# Shaping a minibinder against PcfD

The target is PcfD, a protein from Fructobacillus tropaeoli, and the sequence used here may represent a single domain of it. The binding site is a stretch of helices and loops toward its C-terminal end.

Target sequence: MNIEERAQILEKGRQLAMVDVAHALDMSLKPAGAHYTWTEHDSLVIDTRKNMFYWNSQGFGGDNIKLIQTVKDCDFNEALSFLDHVQGKTFQATPLQPKEFTYRLKDHQKFNLASQYLQEERGLSAETIHFFKDQGLISQASYLTDYENKKSEPVIVFKNKVKDDILGISVQGVWQKKEYGKRGHLKRTKGNGFAGFQVVLGKVPTKPTAHDPLRVIAFEAPIDLLSYYELYHQKLDNTVLVAMNGLRKGTISQSIANQINPEMAPEKKPELMDFLEGNEIFDQNAIQVILAVDHDEAGQKFIDDFHYQHIQVAPHQPPKMASQEKMDWNDFLKGTKGLQTDHRPNFQTKYETQKTVALSKQQSFSMH

Starting minibinder: MLSRRLRRRVRRVRRLLRALFRGEGDSPELQNLDDPDVRVARRLYRRMQTPGFDEPLDASDERLERLVER

Here is the predicted structure of the unmutated complex.
């Protein structure tokens, strides 16, 4: 059974009516208002509207998988095989691990092609590149682009790493090819959907307060994160930087969860930020989110739609002239070094705009 | 509509849940497992670590009322 087939069984199995799964487990059910109770253990209650059970005397509940594991006293793979059977499928299920990312690229011993691209094409300093390499966050590898003909190309690997676990990757090709668009390069993202490319600078709290806040700065792409680090790392301390690989609130939430509750079930981490906000779990402004997204229409909309009252939120987009449609942090970095960009800043004007934004942010972060 | 007693219990469970998130689980209050409000708060906190529980995270007054009444 391949990964896709296993995921389909899980997805469809979780949607099965729990009373039908309970029947397949030979559980006798008694109606109790809008719920059912298990006659052998009447503190186990099935909520048909939520398709969940709760075993009150034991203090836990869950979905169809958890019900099967509980009643049959079996592991996840056995419960998945049972769900497949209940759906009327006759697959010989091979036990598979839960859906997790496994890093399978072979890192090169040399980093020379990646370093050349990052310095020459993206304007990053050797010191910045060395920092991220030493953190084990970036590497060079061969990426298979044509499996049947065994064609590959060198890539920079940005590792979505939490402690020793690689939850996903982004790859950046160093060869320019027309098949990737005008002046384009290979770009691919693989792994857990809300895992971001992150680095922790200094000490960040696991129990944030207004006096010792958890600060997260979010970017759209890893190279924007590297560019922002190069520009500002001497002013950054006790901060998490995370690249979302897009505009994804769930990735910011997962970054927060990785610091304050790393044992949290992976599927719940993208929801944590809203839960913290709605229940005021930590002190006012104990969690601070800086939206360092691209300065364009999509980035502005993401900022405008990003509403929290208890969690402190502030934008820090790269400066741009009003006549420019967009600016990202890498183009801004290159502009400060006098390198060619698509969105060349007027440095006098951009400096004044940047200074005003930075002062406003400093006031926001020091309000306690 | 919550009764006065239920509202107090709901607020207490929420406070205990906050304490668990803040790393205060070793406090004498949270070690008292005979206390039904402690059990509810600890149950909710454990729910976040349990894979496969698809229900959204929910500590609304309605959810907490149901948990403390059972």
């Amino acid at each position: 059974m391949n990964i896709e087939e296993r995921a389909q069984i899980l997805e469809k199995g979780r949607q099965l009516a729990m009373v039908d799964v309970a029947h397949a487990l030979d559980m006798s059910l008694k109606p109790a208002g809008a719920h059912y109770t298990w006659t052998e253990h009447d503190s186990l209650v099935i909520d048909t509207r939520k398709n969940m059970f709760y075993w009150n005397s034991q203090g836990f509940g869950g979905d169809n998988i958890k019900l099967i594991q509980t009643v049959k006293d079996c592991d996840f793979n056995e419960a998945l095989s049972f769900l497949d059977h209940v759906q009327g499928k006759t697959f010989q299920a091979t036990p598979l691990q839960p859906k997790e990312f496994t890093y399978r690229l072979k890192d090169h011993q040399k980093f020379n092609l990646a370093s050349q691209y990052l310095q020459e094409e993206r304007g990053l300093s050797a010191e910045t590149i060395h920092f991220f390499k030493d953190q084990g966050l970036i590497s060079q590898a061969s990426y298979l682009t044509d499996y049947e003909n065994k064609k590959s190309e060198p890539v920079i690997v940005f590792k979505n790493k939490v402690k020793d676990d690689i939850l996903g990757i982004s790859v950046q090709g160093v060869w320019q090819k027309k098949e990737y668009g005008k002046r384009g390069h290979l770009k691919r993202t693989k792994g857990n959907g809300f895992a971001g490319f992150q680095v922790v600078l200094g000490k960040v709290p696991t129990k944030p307060t207004a006096h010792d806040p958890l600060r997260v700065i979010a970017f759209e792409a890893p190279i924007d994160l590297l560019s922002y680090y190069e520009l500002y790392h001497q002013k950054l301390d006790n901060t998490v930087l995370v690249a979302m690989n897009g505009l994804r609130k769930g990735t910011i939430s997962q970054s927060i969860a990785n610091q304050i509750n790393p044992e949290m079930a992976p599927e719940k981490k993208p929801e944590l930020m809203d839960f913290l906000e709605g229940n005021e779990i930590f002190d006012q402004n104990a969690i601070q989110v800086i939206l360092a997204v691209d300065h364009d229409e999509a980035g502005q909309k993401f900022i405008d739609d990003f509403h929290y009252q208890h969690i402190q939120v502030a934008p820090h987009q790269p400066p741009k002239m009003a006549s420019q449609e967009k600016m990202d942090w890498n183009d801004f970095l290159k502009g400060t070094k006098g390198l060619q960009t698509d969105h060349r800043p007027n440095f006098q004007t951009k400096y004044e705009t940047q200074k005003t934004v930075a002062l406003s942010k400093q006031q926001s972060f020091s309000m306690h | 509509m919550l009764s006065r007693r239920l509202r107090r219990r709901v607020r207490r469970v929420r406070r205990l849940l906050r304490a668990l998130f803040r790393g205060e689980g070793d406090s004498p209050e949270l070690q008292n497992l005979d206390d039904p409000d402690v059990r509810v708060a600890r149950r909710l906190y454990r729910r976040m670590q349990t894979p496969g529980f698809d229900e959204p995270l929910d500590a609304s007054d309605e959810r907490l009322e149901r948990l403390v009444e059972r």

The site mixes nonpolar residues (M264, L272, F275, L276, I281) with polar ones (K268, E271, N279, D283). The binder has three helices and 70 residues, so every residue numbered above 70 here belongs to the target, and the rest to the binder. All structures, and all verdicts on whether a mutation strengthens, weakens or maintains binding, come from computation rather than measurement. Each variant builds on the running best, initially the starting design, and is compared with it.

## 1. R18L and M48E

In binder helix 1, R18 hydrogen-bonds to the backbone of the target's N279 and E280 and rests against I281. In helix 2, M48 lies against M264 and F275 and shares a backbone hydrogen bond with A265.

The pair is predicted to be deleterious and is dropped. No reliable binding pose emerges. Glutamate probably suits those nonpolar neighbours poorly, and leucine cannot supply arginine's hydrogen bonds, so either mutation could be responsible.

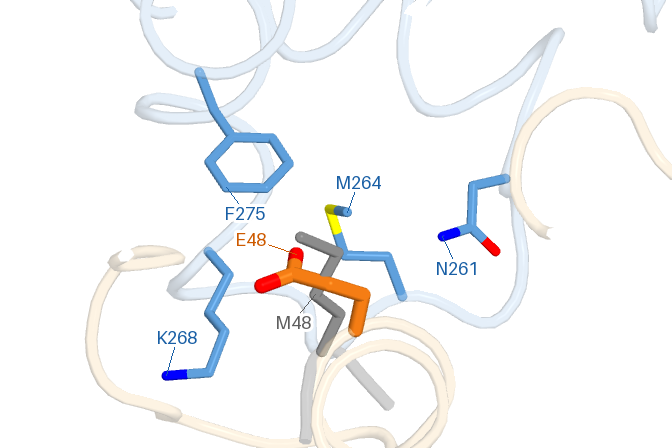
M48E overlaid on the earlier pose, with the old side chain gray, the new one orange, and target residues N261, M264, K268 and F275 blue. Throughout, dashed lines are the polar contacts of just the one model drawn; a bond that most other predictions lack is treated as absent in the text.

## 2. R22S and E55L

R22, in helix 1, forms a salt bridge with D283, hydrogen-bonds to the I281 backbone and touches F282. The loop residue E55 only grazes K268.

This variant ranks lower and cannot be placed with confidence. Serine is short and uncharged, so losing the salt bridge is a plausible cause, though E55L may contribute.

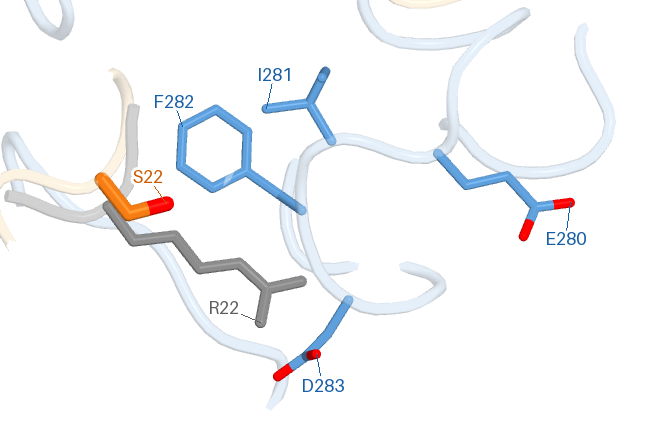
R22S overlaid on the earlier pose, near target residues E280, I281, F282 and D283.

## 3. R46K and L57Y

R46, in helix 2, has no lasting target contact. The loop residue L57 nestles against K268, E271 and F275, with a hydrogen bond from its backbone to E271.

These mutations are expected to hurt, so the starting design remains the running best. The pose is uncertain. Since R46K is conservative, the likelier problem is fitting a bulky tyrosine into leucine's space.

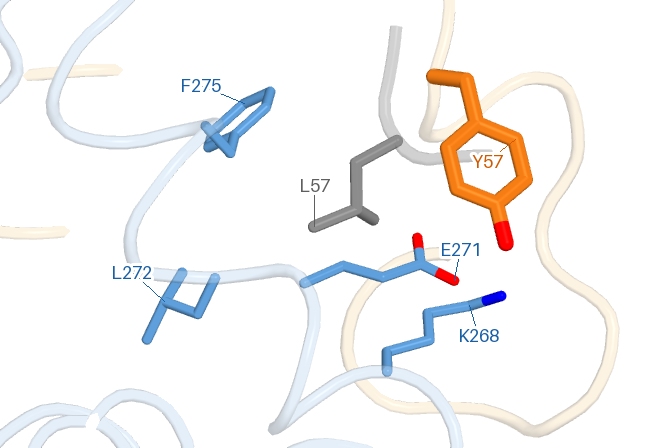
L57Y overlaid on the earlier pose, beside target residues K268, E271, L272 and F275.

## 4. M48F, Q49F and V68I

M48 contacts M264 and F275, while its neighbour Q49 hydrogen-bonds to N261. V68, in helix 3, makes no consistent contact.

The variant outperforms the start by a wide margin in silico and becomes the running best. In a shifted pose, F48 keeps methionine's partners, including the backbone bond to A265, and adds K268 and L272. F49 lies along N261, E263 and M264. I68 reaches F275, and its backbone hydrogen-bonds to N279. Elsewhere, R14 gains a bond to the G278 backbone and P51 meets A265, while R18, R22 and F53 give up some contacts.

Larger nonpolar side chains probably cover the site more fully, although no single mutation can take the credit.

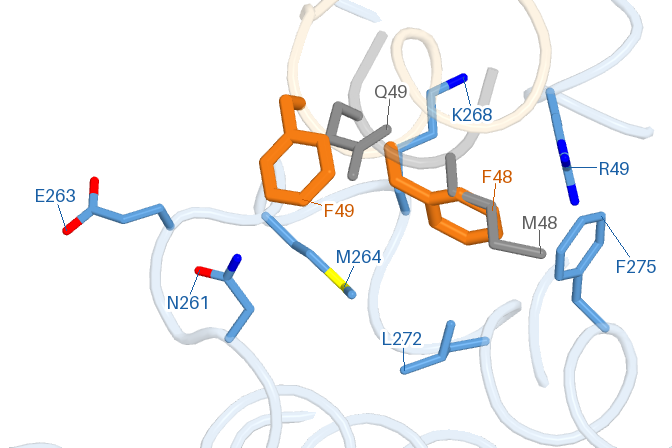
M48F and Q49F with target residues including N261, E263, M264, K268, L272 and F275.

## 5. R22F

In the running best, R22 still pairs with D283. An aromatic ring here is expected to reduce affinity sharply, and it is not kept.

The model finds no convincing pose. Phenylalanine cannot form a salt bridge, which suggests that the charge pair matters in this design.

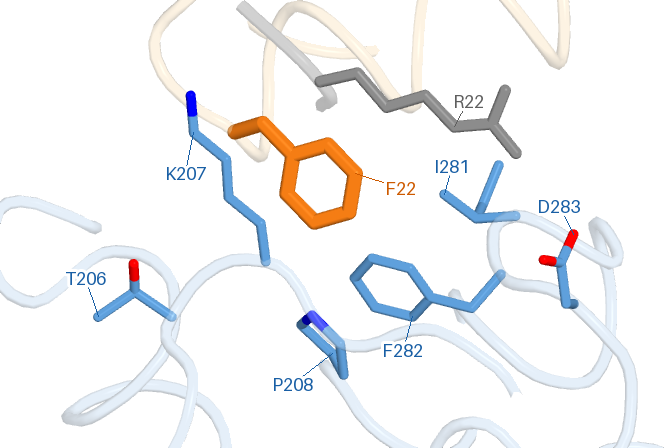
R22F with target residues including K207, I281, F282 and D283.

## 6. F21M, F49K and T50S

F21, in helix 1, sits among M264, L272, F275, L276 and I281. F49 covers N261, E263 and M264, and the loop residue T50 brushes A265, E267 and K268.

The combination ranks far lower, with no dependable pose. Flexible methionine may fill the nonpolar patch less well than a ring, and lysine lacks the flat face of F49, but the effects cannot be separated.

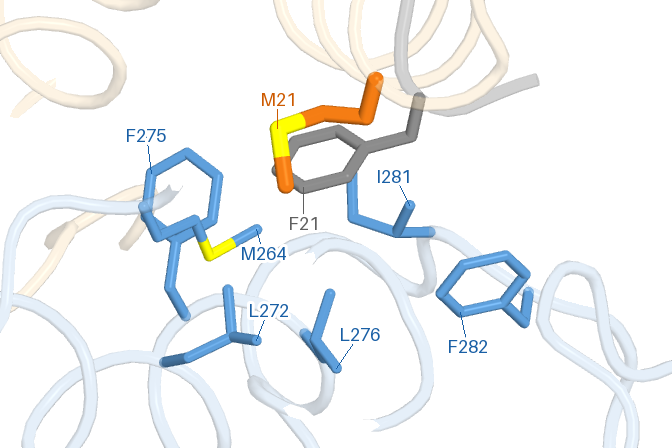
F21M overlaid on the earlier pose, among target residues M264, L272, F275, L276, I281 and F282.

## 7. I68W

I68 touches F275 and hydrogen-bonds through its backbone to N279. Tryptophan is predicted to be strongly deleterious and is set aside.

W68 still contacts F275 and bonds to N279, but the pose moves and R14 loses its bond to the G278 backbone. The large ring may nudge the binder out of position, though the contacts only partly explain so steep a drop.

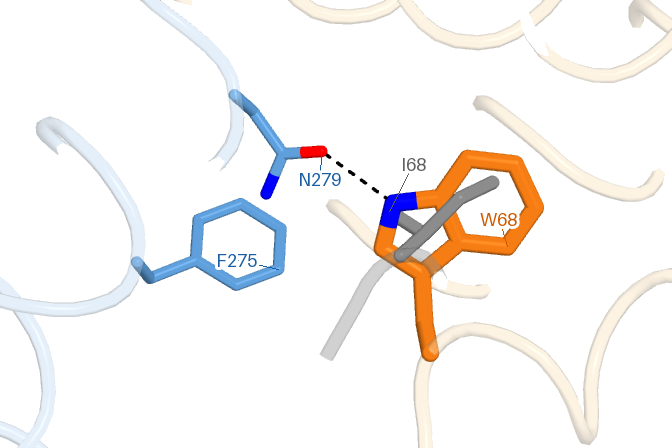
I68W beside target residues F275 and N279.

## 8. F49K and T50G

F49 rests on the target loop carrying N261, E263 and M264, while T50 makes only glancing contacts.

In silico, this variant underperforms badly, and its placement is unresolved. F49K also appears in variant 6, which points to the lost ring, although glycine could also loosen the binder's loop.

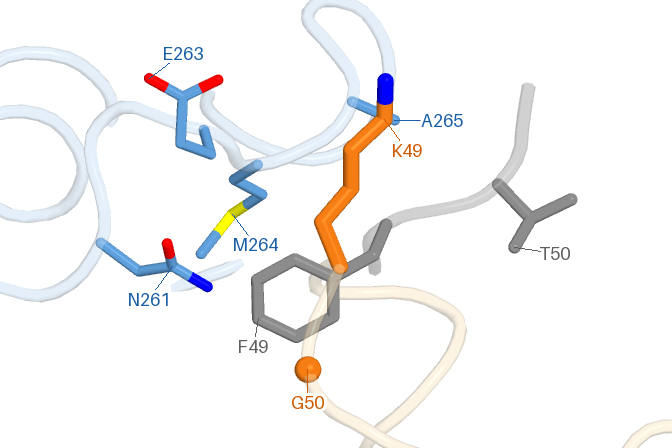
F49K and T50G with target residues N261, E263, M264 and A265.

## 9. E65V

E65, in helix 3, has no persistent contact with the target. Valine is predicted to be beneficial and joins the running best.

The pose shifts, but V65 makes no stable contact either, so the contacts do not explain the gain.

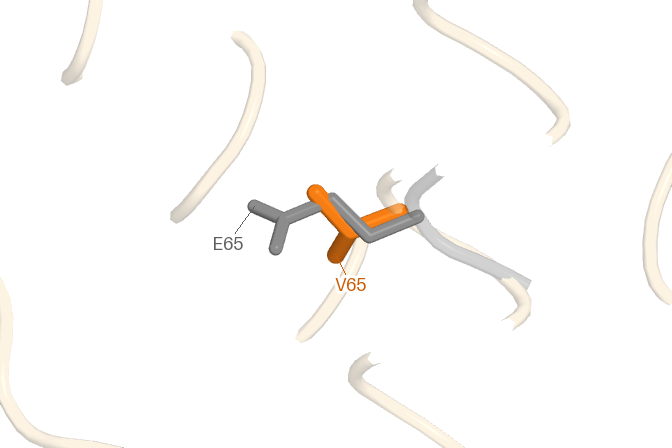
E65V with the old binder overlaid on the new pose and no target residue near enough to draw.

## 10. L17F and F48A

L17, in helix 1, leans on F275 and I281. F48 is surrounded by M264, K268, L272 and F275.

Together, the mutations are expected to hurt severely, and neither is retained. No clear pose forms. Alanine probably leaves a gap where the ring sat, and a larger residue at 17 may add crowding.

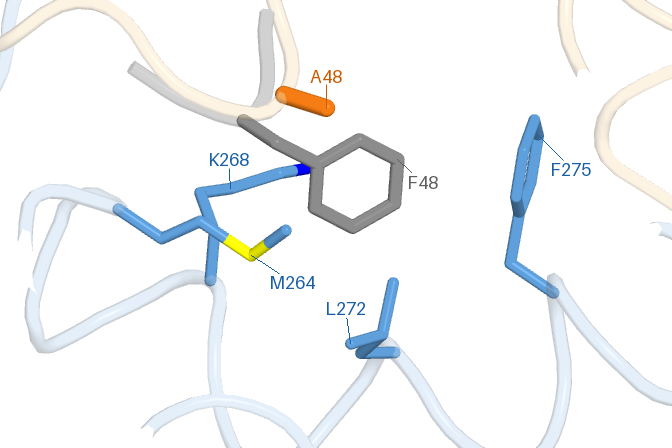
F48A overlaid on the earlier pose, with target residues M264, K268, L272 and F275.

## 11. R18S and R47Y

R18 now hydrogen-bonds to the E280 backbone and touches I281. R47, in helix 2, scarcely reaches K268.

This pair is expected to enhance affinity, and both mutations are carried forward. With another shift in pose, S18 contacts I281 and hydrogen-bonds to its backbone. Y47 lies against K268 and E271, bonding to E271 and, through its own backbone, to K268. F48 extends to E271, the T50 backbone bonds to K268 and I68 picks up F275 again, while P51 loses contact with K268.

Tyrosine offers both a ring and a hydroxyl, which may suit these long, charged side chains, and serine may let helix 1 approach more closely. Either could account for the gain.

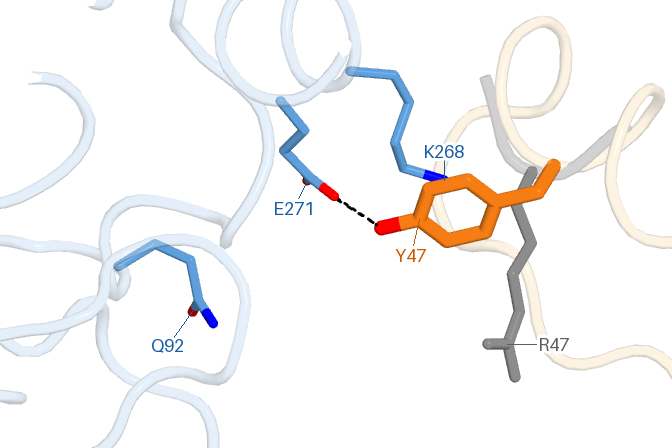
R47Y with target residues Q92, K268 and E271.

## 12. I68L

I68 sits against F275, its backbone bonded to N279. Swapping it for its isomer is predicted to be neutral, so isoleucine stays.

L68 keeps the backbone bond but leaves F275, which the binder's L44 now touches. The two changes may offset each other.

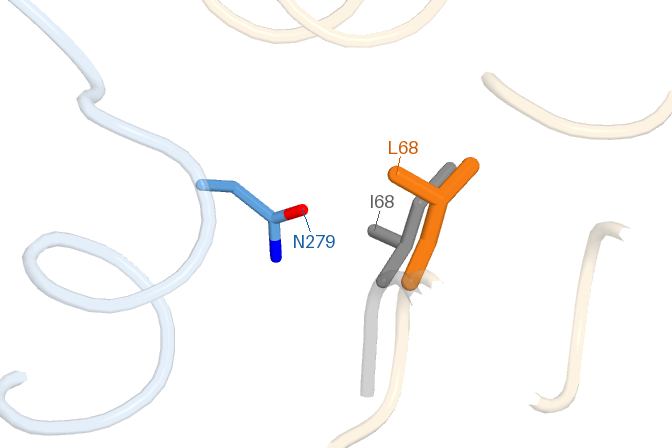
I68L near target residue N279, with the old binder overlaid on the new pose.

## 13. R22S, Y47R and F49K

By now R22 only skims K207, I281 and F282. Y47 engages K268 and E271, and F49 covers N261, E263 and M264.

The variant ranks far lower and lacks a trustworthy pose. Removing two rings from helix 2 is the likely cause, perhaps compounded by added positive charge near K268.

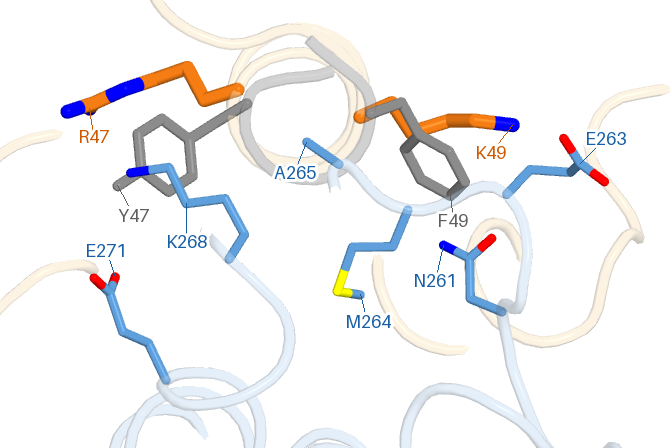
F49K and Y47R with target residues N261, E263, M264, A265, K268 and E271.

## 14. S18A and P51S

S18 touches I281 and hydrogen-bonds to its backbone, while the loop residue P51 rests on A265.

The mutations are expected to reduce affinity greatly, leaving the running best unchanged. A18 still touches I281 but loses the hydrogen bond, and S51 merely brushes E267 and K268. The pose shifts, and I68 leaves F275. The missing hydroxyl, a more flexible loop, or both may be responsible.

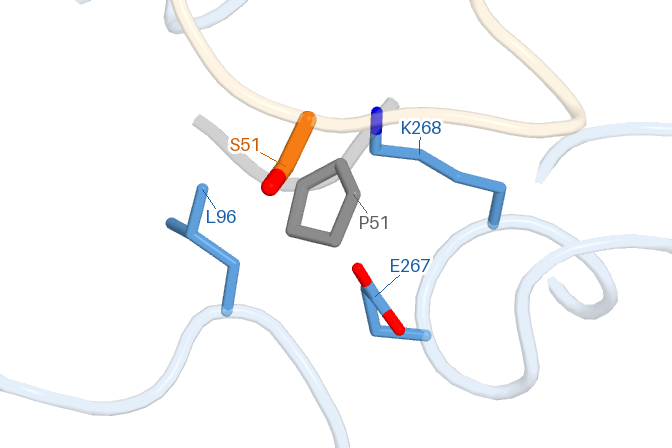
P51S near target residues L96, E267 and K268, with the old binder overlaid on the new pose.

## What PcfD wants from a binder

The overall best is variant 11, which carries R18S, R47Y, M48F, Q49F, E65V and V68I. It ranks far higher than the start, and its interface is predicted with confidence.

Final sequence: MLSRRLRRRVRRVRRLLSALFRGEGDSPELQNLDDPDVRVARRLYRYFFTPGFDEPLDASDERLVRLIER

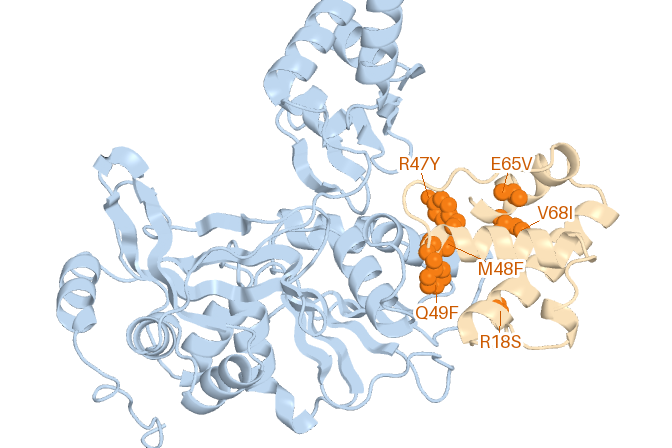
The final complex, with the target pale blue, the binder pale orange and side chains that differ from the start as orange spheres.

The predictions favor an aromatic core. F21 and F48 share the target's M264, L272 and F275, F49 covers the loop from N261 to M264, and Y47 meets K268 and E271. Medium-sized aliphatic residues flank this core: leucine at 17, and isoleucine or leucine at 68.

Around the edge, the favored design uses hydrogen bonds, from R14 to G278 and N279, from S18 to I281, and from the backbone at 47, 48, 50 and 68. It also keeps proline at 51, against A265, and valine at 65, whose benefit is unexplained.

The predictions argue most directly against tryptophan at 68 and against phenylalanine at 22 where arginine pairs with D283. With less certainty, because these were only tried in combinations, they disfavor a small or charged residue at 48, lysine at 49, methionine at 21, tyrosine at 57, and losing S18 and P51 together.